# Side-chain swaps in a nanobody against thioredoxin-related transmembrane protein 2

The starting design was a 115-residue nanobody (VHH), modelled against a loop of thioredoxin-related transmembrane protein 2.

Target sequence: GSSGSSGYIKYFNDKTIDEELERDKRVTWIVEFFANWSNDCQSFAPIYADLSLKYNCTGLNFGKVDVGRYTDVSTRYKVSTSPLTKQLPTLILFQGGKEAMRRPQIDKKGRAVSWTFSEENVIREFNLNELSGPSSG

Starting nanobody: EVQLVESGGGLVQTGDSLRLSCAASGSDISGVIAAWFRQAPGKQRELVARVVSDDDIDYADFAKVRFTISRDTAKQTVYLQMSSLRPEDTAVYYCAVRKDGEDYWGQGTQVTVSS

This is the structural model for those sequences.
């Protein structure tokens, strides 16, 4: 992506998410999977934008993909868009082009494990301070 | 393979109460996620209440005080008790469950609240 008006959060479609994750495997990606109808996603949006402003750097990039619009992405990345589940938003960290972790976690019965999408929780659990490095500032 | 049939809707006046029922058949719904949604004309379908587990029940802000979701596993029925109804509650109300990774929806029951 470029450093222009979208330089902090890159919006993906169903094709570009795969392409960008594979383009340079040295880049760590955090990607929000969201749907516009979800109140939880709407509430998280300003928090995610602020985090991207603070932590985006050469080695750590921020993206988002609308799984309500691109439903095949929901299947490929196993993020249910069902309004009956609590899987929206989902944040996934990709290192080396592969999923390293996600929040919320999904239990063996397919239910989202309760997790609060706060700035503090994202920074701590995704280890953003370490991923962005001391010189990214 | 789960079939859901809603009932209990109708025309009521502001301030009235109604209990909606959602009878499930074809498979056991004990322990599954169950929910009520509503859709007013020209608006998107919205969550009213959701039972994820006995200890994990979500209500929309408009429903937190006035509506109660419950289920009776012996009758395989999910209920929505609605009180202090307002014209803004006018909508088709849909029951839904999630079982074995699949969502099942009822056909809906109309609730109309007149002033």
């Amino acid at each position: 992506g470029s450093s222009g008006s979208s330089g902090y959060i890159k919006y993906f479609n169903d094709k570009t998410i795969d392409e960008e994750l594979e383009r340079d495997k040295r880049v760590t990606w955090i990607v929000e999977f969201f749907a516009n109808w979800s109140n939880d996603c709407q509430s998280f949006a300003p928090i995610y934008a602020d985090l991207s402003l603070k932590y985006n750097c050469t080695g750590l990039n921020f993206g988002k993909v609308d799984v309500g619009r691109y439903t095949d992405v929901s299947t490929r990345y196993k993020v249910s868009t069902s309004p009956l589940t609590k899987q929206l938003p989902t944040l996934i960290l990709f290192q080396g082009g592969k999923e390293a972790m996600r929040r919320p976690q999904i239990d063996k019965k397919g239910r989202a494990v309760s997790w609060t999408f706060s700035e503090e929780n994202v920074i701590r659990e995704f280890n953003l301070n370490e991923l962005s490095g001391p010189s990214s500032g | 393979e789960v079939q859901l049939v809603e009932s209990g809707g109708g025309l009521v006046q502001t301030g009235d109460s109604l209990r909606l029922s959602c009878a499930a058949s074809g498979s056991d719904i004990s322990g599954v996620i169950a929910a009520w949604f509503r859709q007013a004309p020209g608006k998107q379908r919205e969550l009213v209440a959701r039972v994820v587990s006995d200890d994990d029940i979500d209500y929309a802000d408009f429903a937190k005080v006035r509506f109660t979701i419950s289920r009776d596993t012996a009758k395989q029925t999910v209920y929505l008790q609605m009180s202090s109804l307002r014209p803004e509650d006018t909508a088709v109300y849909y029951c839904a469950v999630r079982k074995d990774g699949e969502d099942y929806w009822g056909q809906g029951t109309q609730v109309t609240v007149s002033s």

Numbering is sequential along each chain, with no antibody scheme applied. The target's Leu84 sat among the nanobody's Ile33, Phe37, Arg50, Ala96, Arg98 and Asp103, and its Pro83 lay against Phe37 and Trp105. Nanobody Asp56 and Asp58 formed salt bridges with target Lys86, while Arg50 hydrogen-bonded to the target backbone at Pro83, and Asp103 to target Ser82.

All structures and effects here were computed, and none was confirmed by experiment. Each variant was built on the current lead and compared with it.

## R98H

Arg98 in CDR3 rested against target Leu84 and Thr85. Histidine was predicted to boost binding, and this variant became the current lead. His98 kept both contacts, although nanobody Asp103 lost its packing on Leu84. A compact, mostly neutral ring may suit this lysine-bearing loop better than a long cation.

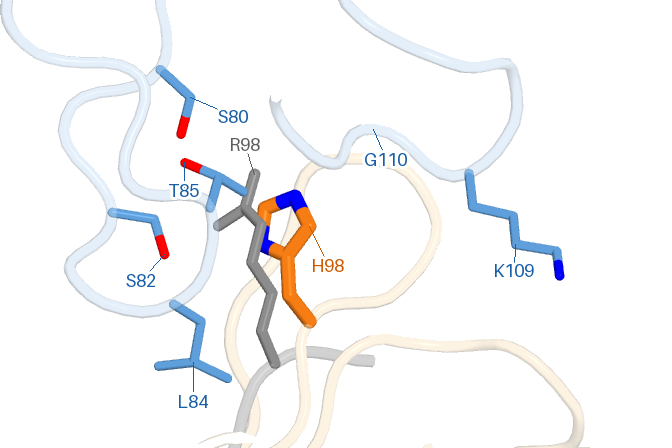
R98H near target Leu84 and Thr85, with the old side chain gray, the new one orange and target residues blue. In every panel, a dashed line is a polar contact in that particular model; the discussion ignores those that don't recur across predictions.

## D58N

In the current lead, Asp58 in CDR2 only grazed target Lys86. With asparagine, predicted affinity fell. Asn58 had no stable partner, which suggests that the negative charge mattered even without close contact.

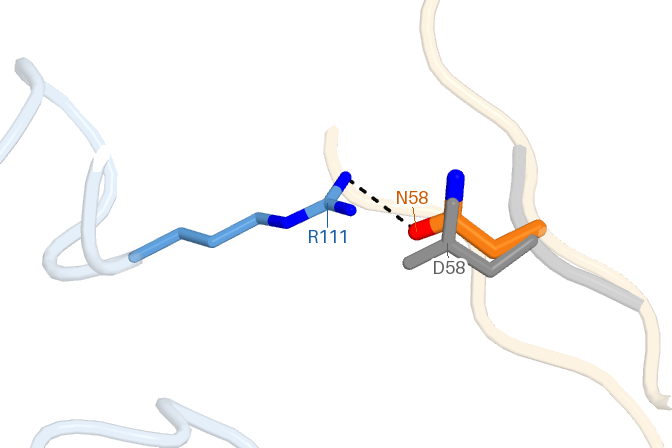
D58N with target Arg111, the old binder overlaid on the new pose.

## V52S

Val52 in CDR2 lay against target Arg111 and hydrogen-bonded to it through the backbone. Serine was predicted to diminish binding. Both interactions vanished, as did the contact between nanobody Ile33 and Arg111. Serine probably offered too little nonpolar surface to hold the arginine there.

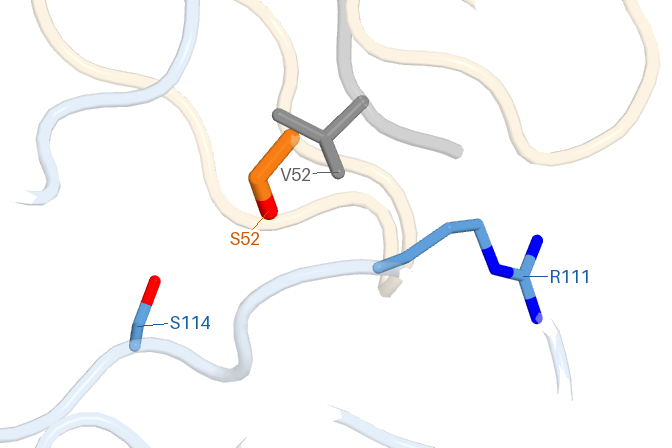
V52S with target Arg111 and Ser114.

## D103N

Asp103 in CDR3 was hydrogen-bonded to target Ser82. Predicted affinity fell sharply with asparagine, and the complex could not be modelled reliably. The two side chains are similar in size, so the carboxylate, a stronger hydrogen-bond acceptor, was probably what mattered.

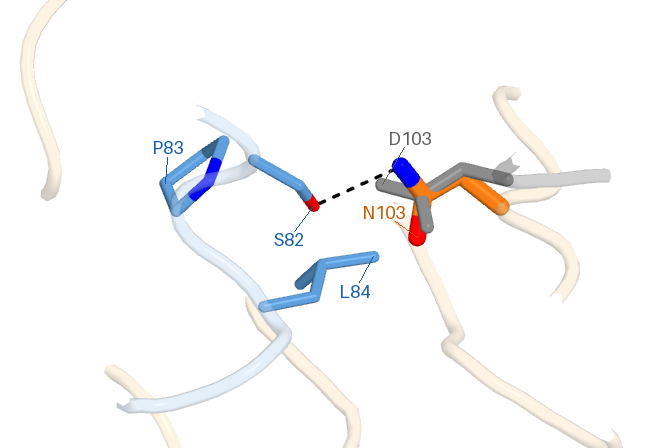
D103N beside target Ser82, Pro83 and Leu84.

## S53I

Ser53 in CDR2 brushed target Arg111. Isoleucine left predicted affinity about level, and the lead stood. Ile53 leaned on target Lys109, but nanobody Ile33 and Val52 lost interactions with Arg111, so the gain and losses may have cancelled.

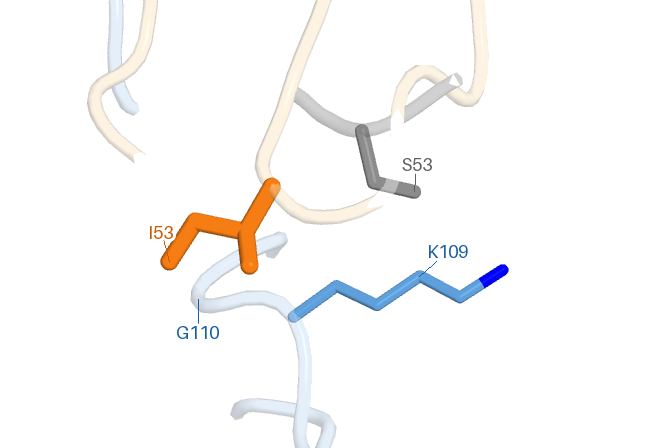
S53I with target Lys109 and Gly110, the old binder overlaid on the new pose.

## G31D

Gly31 in CDR1 made only glancing contact with target Lys109. Aspartate raised predicted affinity and was carried forward. Asp31 itself still only skimmed the lysine, but nanobody Ser30 gained a backbone hydrogen bond to it, Val52 moved its own from Arg111 to Lys109, and Ala35 met target Leu84. An acid plausibly suited this positive patch.

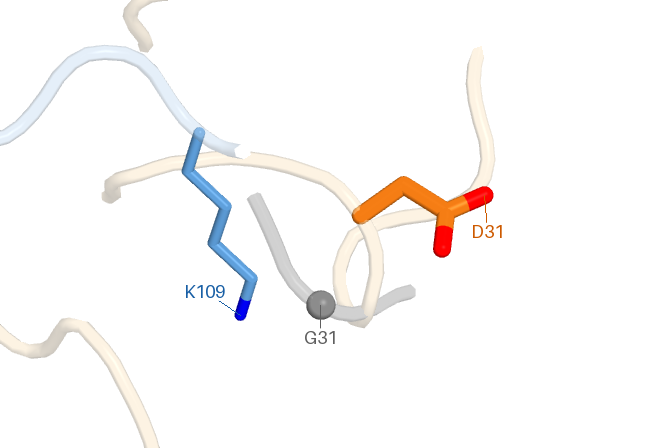
G31D near target Lys109, the old binder overlaid on the new pose.

## V52L

Val52 now had a backbone hydrogen bond to target Lys109 and rested on Arg111. The swap to leucine was predicted to diminish binding. Leu52 kept the Arg111 contact, but both its hydrogen bond to Lys109 and that of nanobody Ser30 disappeared. Contacts around target Leu84 also shifted, suggesting that the larger side chain fitted poorly in this particular background.

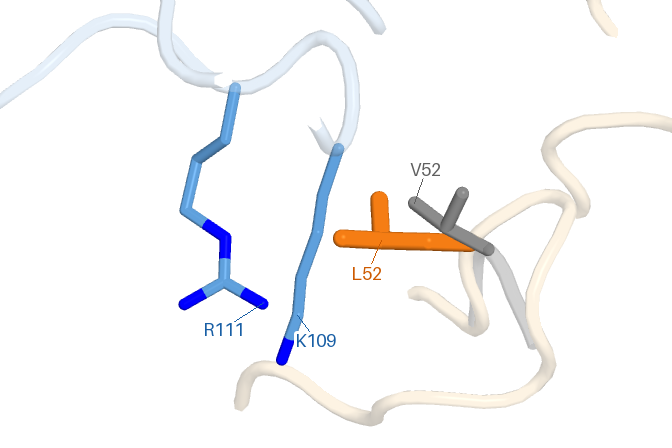
V52L with target Lys109 and Arg111, the old binder overlaid on the new pose.

## E102K

Glu102 in CDR3 had no consistent contact with the target. Reversing its charge left predicted binding essentially unchanged, and the swap was not kept. Lys102 also stayed clear of the target, probably explaining the tolerance.

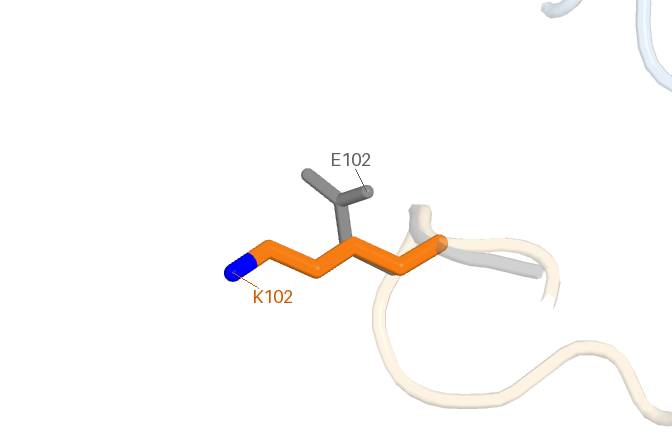
E102K, with no target residue close enough to draw.

## V52E/D56Q/H98I

Val52 engaged target Lys109 and Arg111, Asp56 in CDR2 was now salt-bridged to Arg111, and His98 lay on target Leu84 and Thr85. With all three replaced, predicted affinity fell steeply, and no dependable pose emerged. Removing an ion pair while altering two packing residues may have been too much, but no single swap could be blamed.

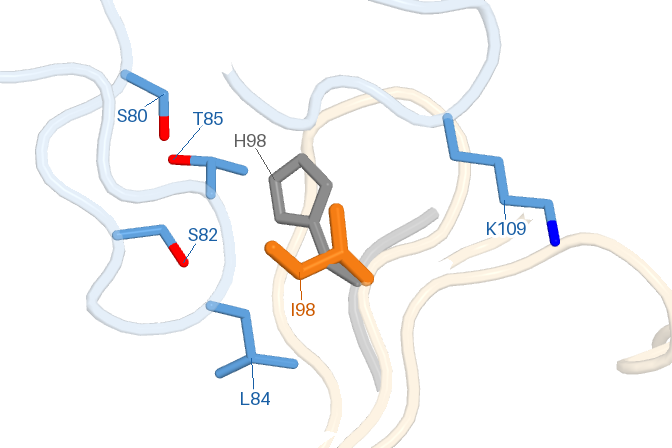
H98I near target Leu84 and Thr85, the variant overlaid on the earlier design's pose.

## A34V/V52L/E102K

Ala34 in CDR1 and Glu102 had no steady target partners, while Val52 engaged target Lys109 and Arg111. Together, the swaps were predicted to boost binding, and the variant took over as the current lead.

Leu52 now rested on target Lys86, while Val34 and Lys102 made no lasting contact. Nanobody Asp31 gained a salt bridge to target Lys109, Asp56 hydrogen-bonded to target Ser114, and Arg50 moved its hydrogen bond from the target backbone at Leu84 to Pro83. Since V52L alone had been unfavorable and E102K neutral, Val34 may have helped leucine settle differently, but A34V was never tried alone.

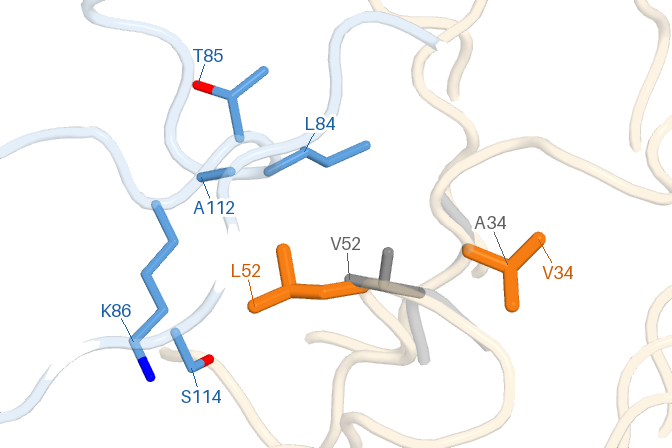
V52L and A34V with target Leu84, Thr85, Lys86 and Ser114, the old binder overlaid on the new pose.

## A35S

Ala35 in CDR1 had no persistent target contact in this lead. Serine was predicted to diminish binding severely, leaving no trustworthy pose. The position had touched target Leu84 earlier, so a hydroxyl may have been unwelcome beside that greasy side chain.

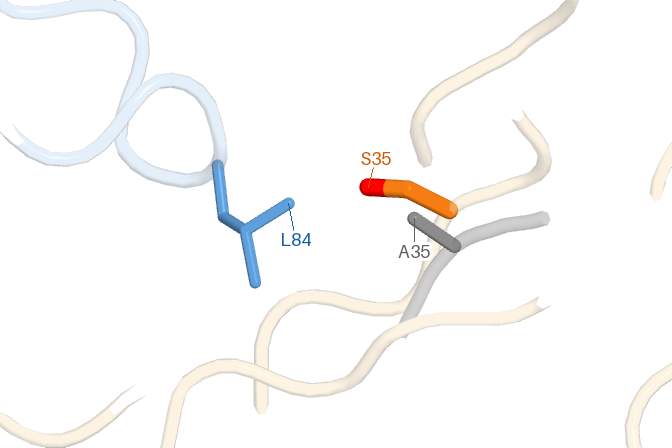
A35S near target Leu84.

## D58W

Asp58 was by now salt-bridged to target Lys86 again. Tryptophan brought a large fall in predicted affinity, and the binder could not be placed with confidence. As with asparagine, the lost charge was a likely cause, perhaps compounded by bulk.

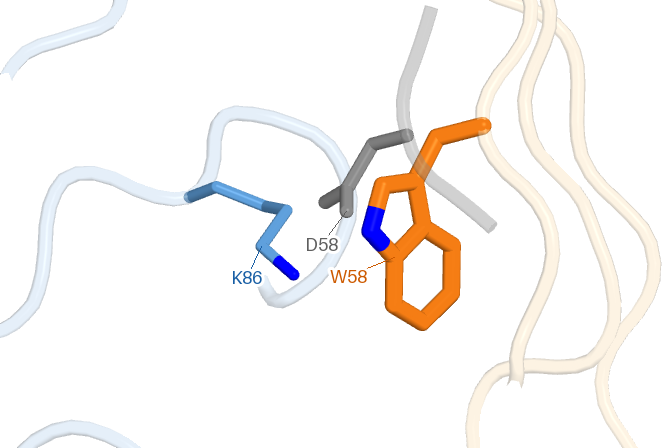
D58W beside target Lys86.

## D54E

Asp54 in CDR2 made no regular contact with the target. Predicted affinity rose with glutamate, giving a new current lead. Glu54 had no partner either, but nanobody Asp31 gained a salt bridge to target Arg111. Any effect was probably indirect, and the contacts did not show how it arose.

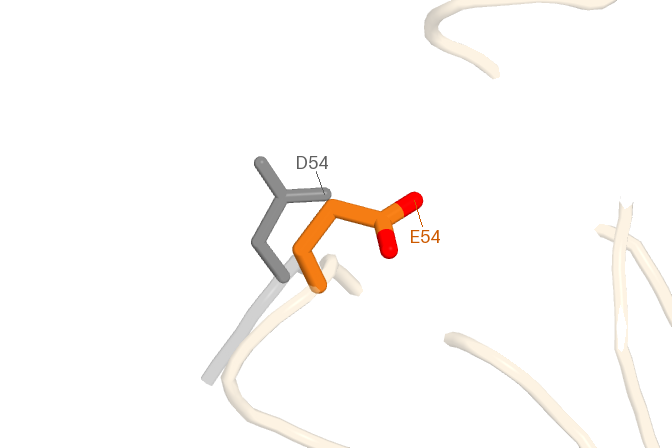
D54E, with no target residue near enough to be shown.

## R50Y

Arg50 in CDR2 hydrogen-bonded to the target backbone at Pro83 and lay against Leu84 and Lys86, despite sharing the lysine's charge. Tyrosine was predicted to diminish binding greatly. Tyr50 kept those contacts and reached target Arg111, but nanobody Asp31 lost its bridge to Arg111 and Leu52 left Lys86. The rigid ring may have forced a rearrangement that cost more than removing the repulsion saved.

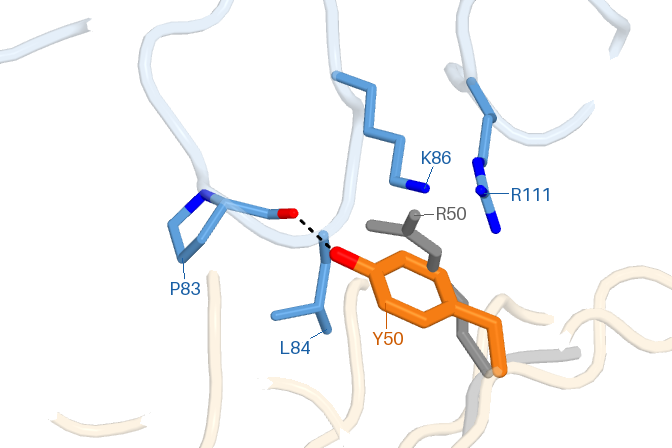
R50Y among target Pro83, Leu84, Lys86 and Arg111, the old binder overlaid on the new pose.

## D31G/L52V/H98E

Asp31 bridged target Lys109 and Arg111, Leu52 rested on target Thr85 and Lys86, and His98 covered target Leu84 and Thr85. Predicted affinity fell a long way with these swaps. Gly31 formed no salt bridges, Val52 shifted to Arg111, and nanobody Asp56 lost its hydrogen bonds to target Ser114. Glu98 kept its packing. The missing polar links probably contributed, though the swaps could not be separated.

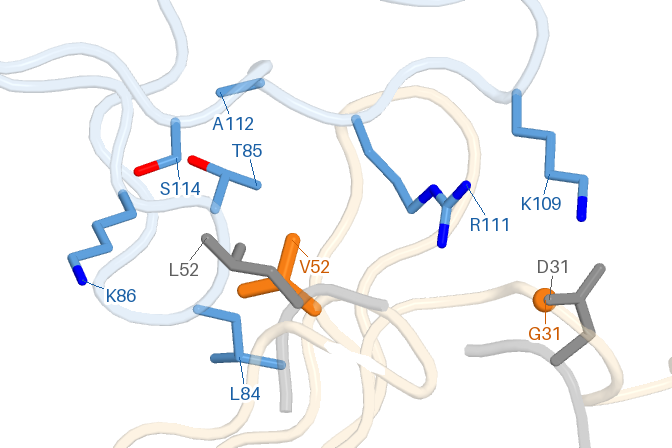
L52V and D31G with target Thr85, Lys86, Lys109 and Arg111.

## V97A

Val97 in CDR3 scarcely reached target Leu84. Trimming it to alanine lowered predicted affinity. That faint contact remained, but nanobody Asp31 lost its bridge to target Arg111, hinting that valine supported the nanobody's own loops.

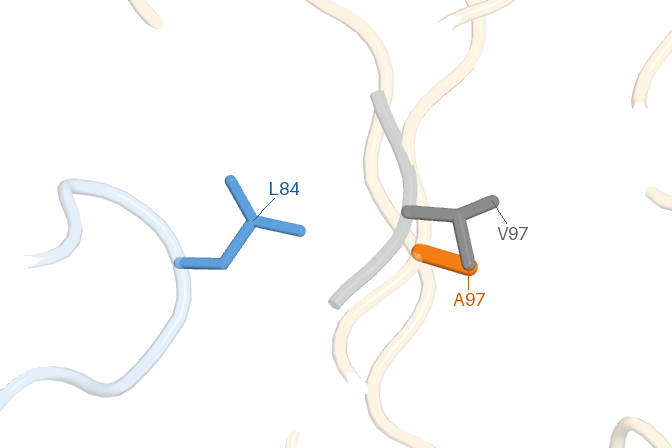
V97A near target Leu84.

## R50I/D58H/H98Q

Arg50 engaged target Pro83, Leu84 and Lys86, Asp58 paired with Lys86, and His98 lay on Leu84 and Thr85. The combination was predicted to diminish binding heavily. Ile50 retained only Leu84 and His58 had no steady partner, while Gln98 traded Thr85 for a hydrogen bond to target Ser82. Letting go of Lys86 was a plausible cause, though the swaps were not tested separately.

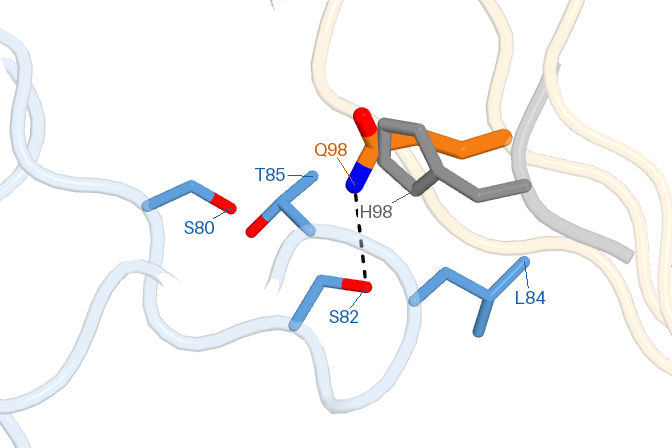
H98Q with target Ser80, Ser82, Leu84 and Thr85.

## A96P

Ala96, at the base of CDR3, sat against target Leu84. With proline, predicted affinity fell markedly. Pro96 still touched Leu84, but the nanobody lost the Asp31 bridge to target Arg111, an Asp56 hydrogen bond to target Ser114 and the packing of Asp103 on Leu84. Proline, which lacks a backbone NH, probably distorted the strand.

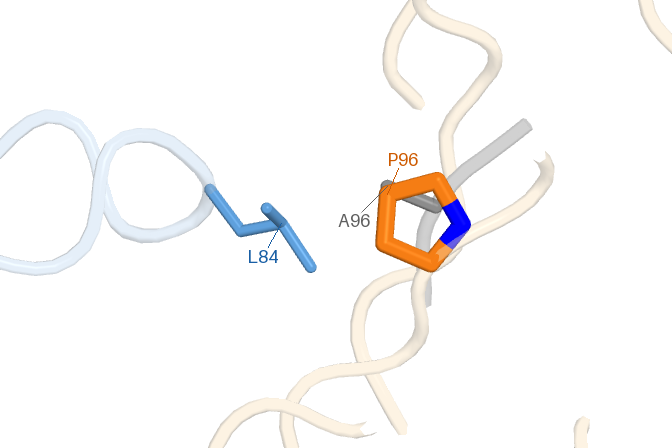
A96P beside target Leu84.

## What this target wants from a binder

The best design carried G31D/A34V/V52L/D54E/R98H/E102K. It had a confidently modelled interface and far higher predicted affinity than the start.

Final nanobody: EVQLVESGGGLVQTGDSLRLSCAASGSDISDVIVAWFRQAPGKQRELVARVLSEDDIDYADFAKVRFTISRDTAKQTVYLQMSSLRPEDTAVYYCAVHKDGKDYWGQGTQVTVSS

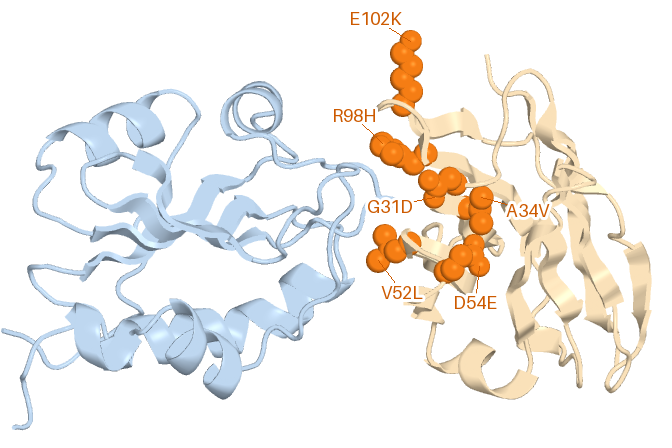
The whole final complex, with the target pale blue, the binder pale orange and side chains that differ from the start as orange spheres.

The predictions favored a close, largely nonpolar seat for target Pro83, Leu84 and Thr85, built from nanobody Ile33, Phe37, Ala96, His98 and Trp105. Histidine did better than arginine at 98, and the alanines at 35 and 96 and valine at 97 were best left alone.

Around that seat, they favored acids on the nanobody: Asp31 for target Lys109 and Arg111, Asp58 for Lys86, Asp103 for Ser82, and Asp56, in the final pose, for Ser114. Arg50 was worth keeping despite the nearby positive charge. Position 52 suited a hydrophobic side chain, with leucine succeeding only alongside A34V/E102K, and glutamate edged out aspartate at 54 without touching the target.

The predictions argued against neutralizing Asp58 or Asp103, placing serine at 35 or 52, or putting tyrosine at 50 or proline at 96. They also warned against judging a swap by its own contacts, since these sometimes survived while interactions elsewhere were lost.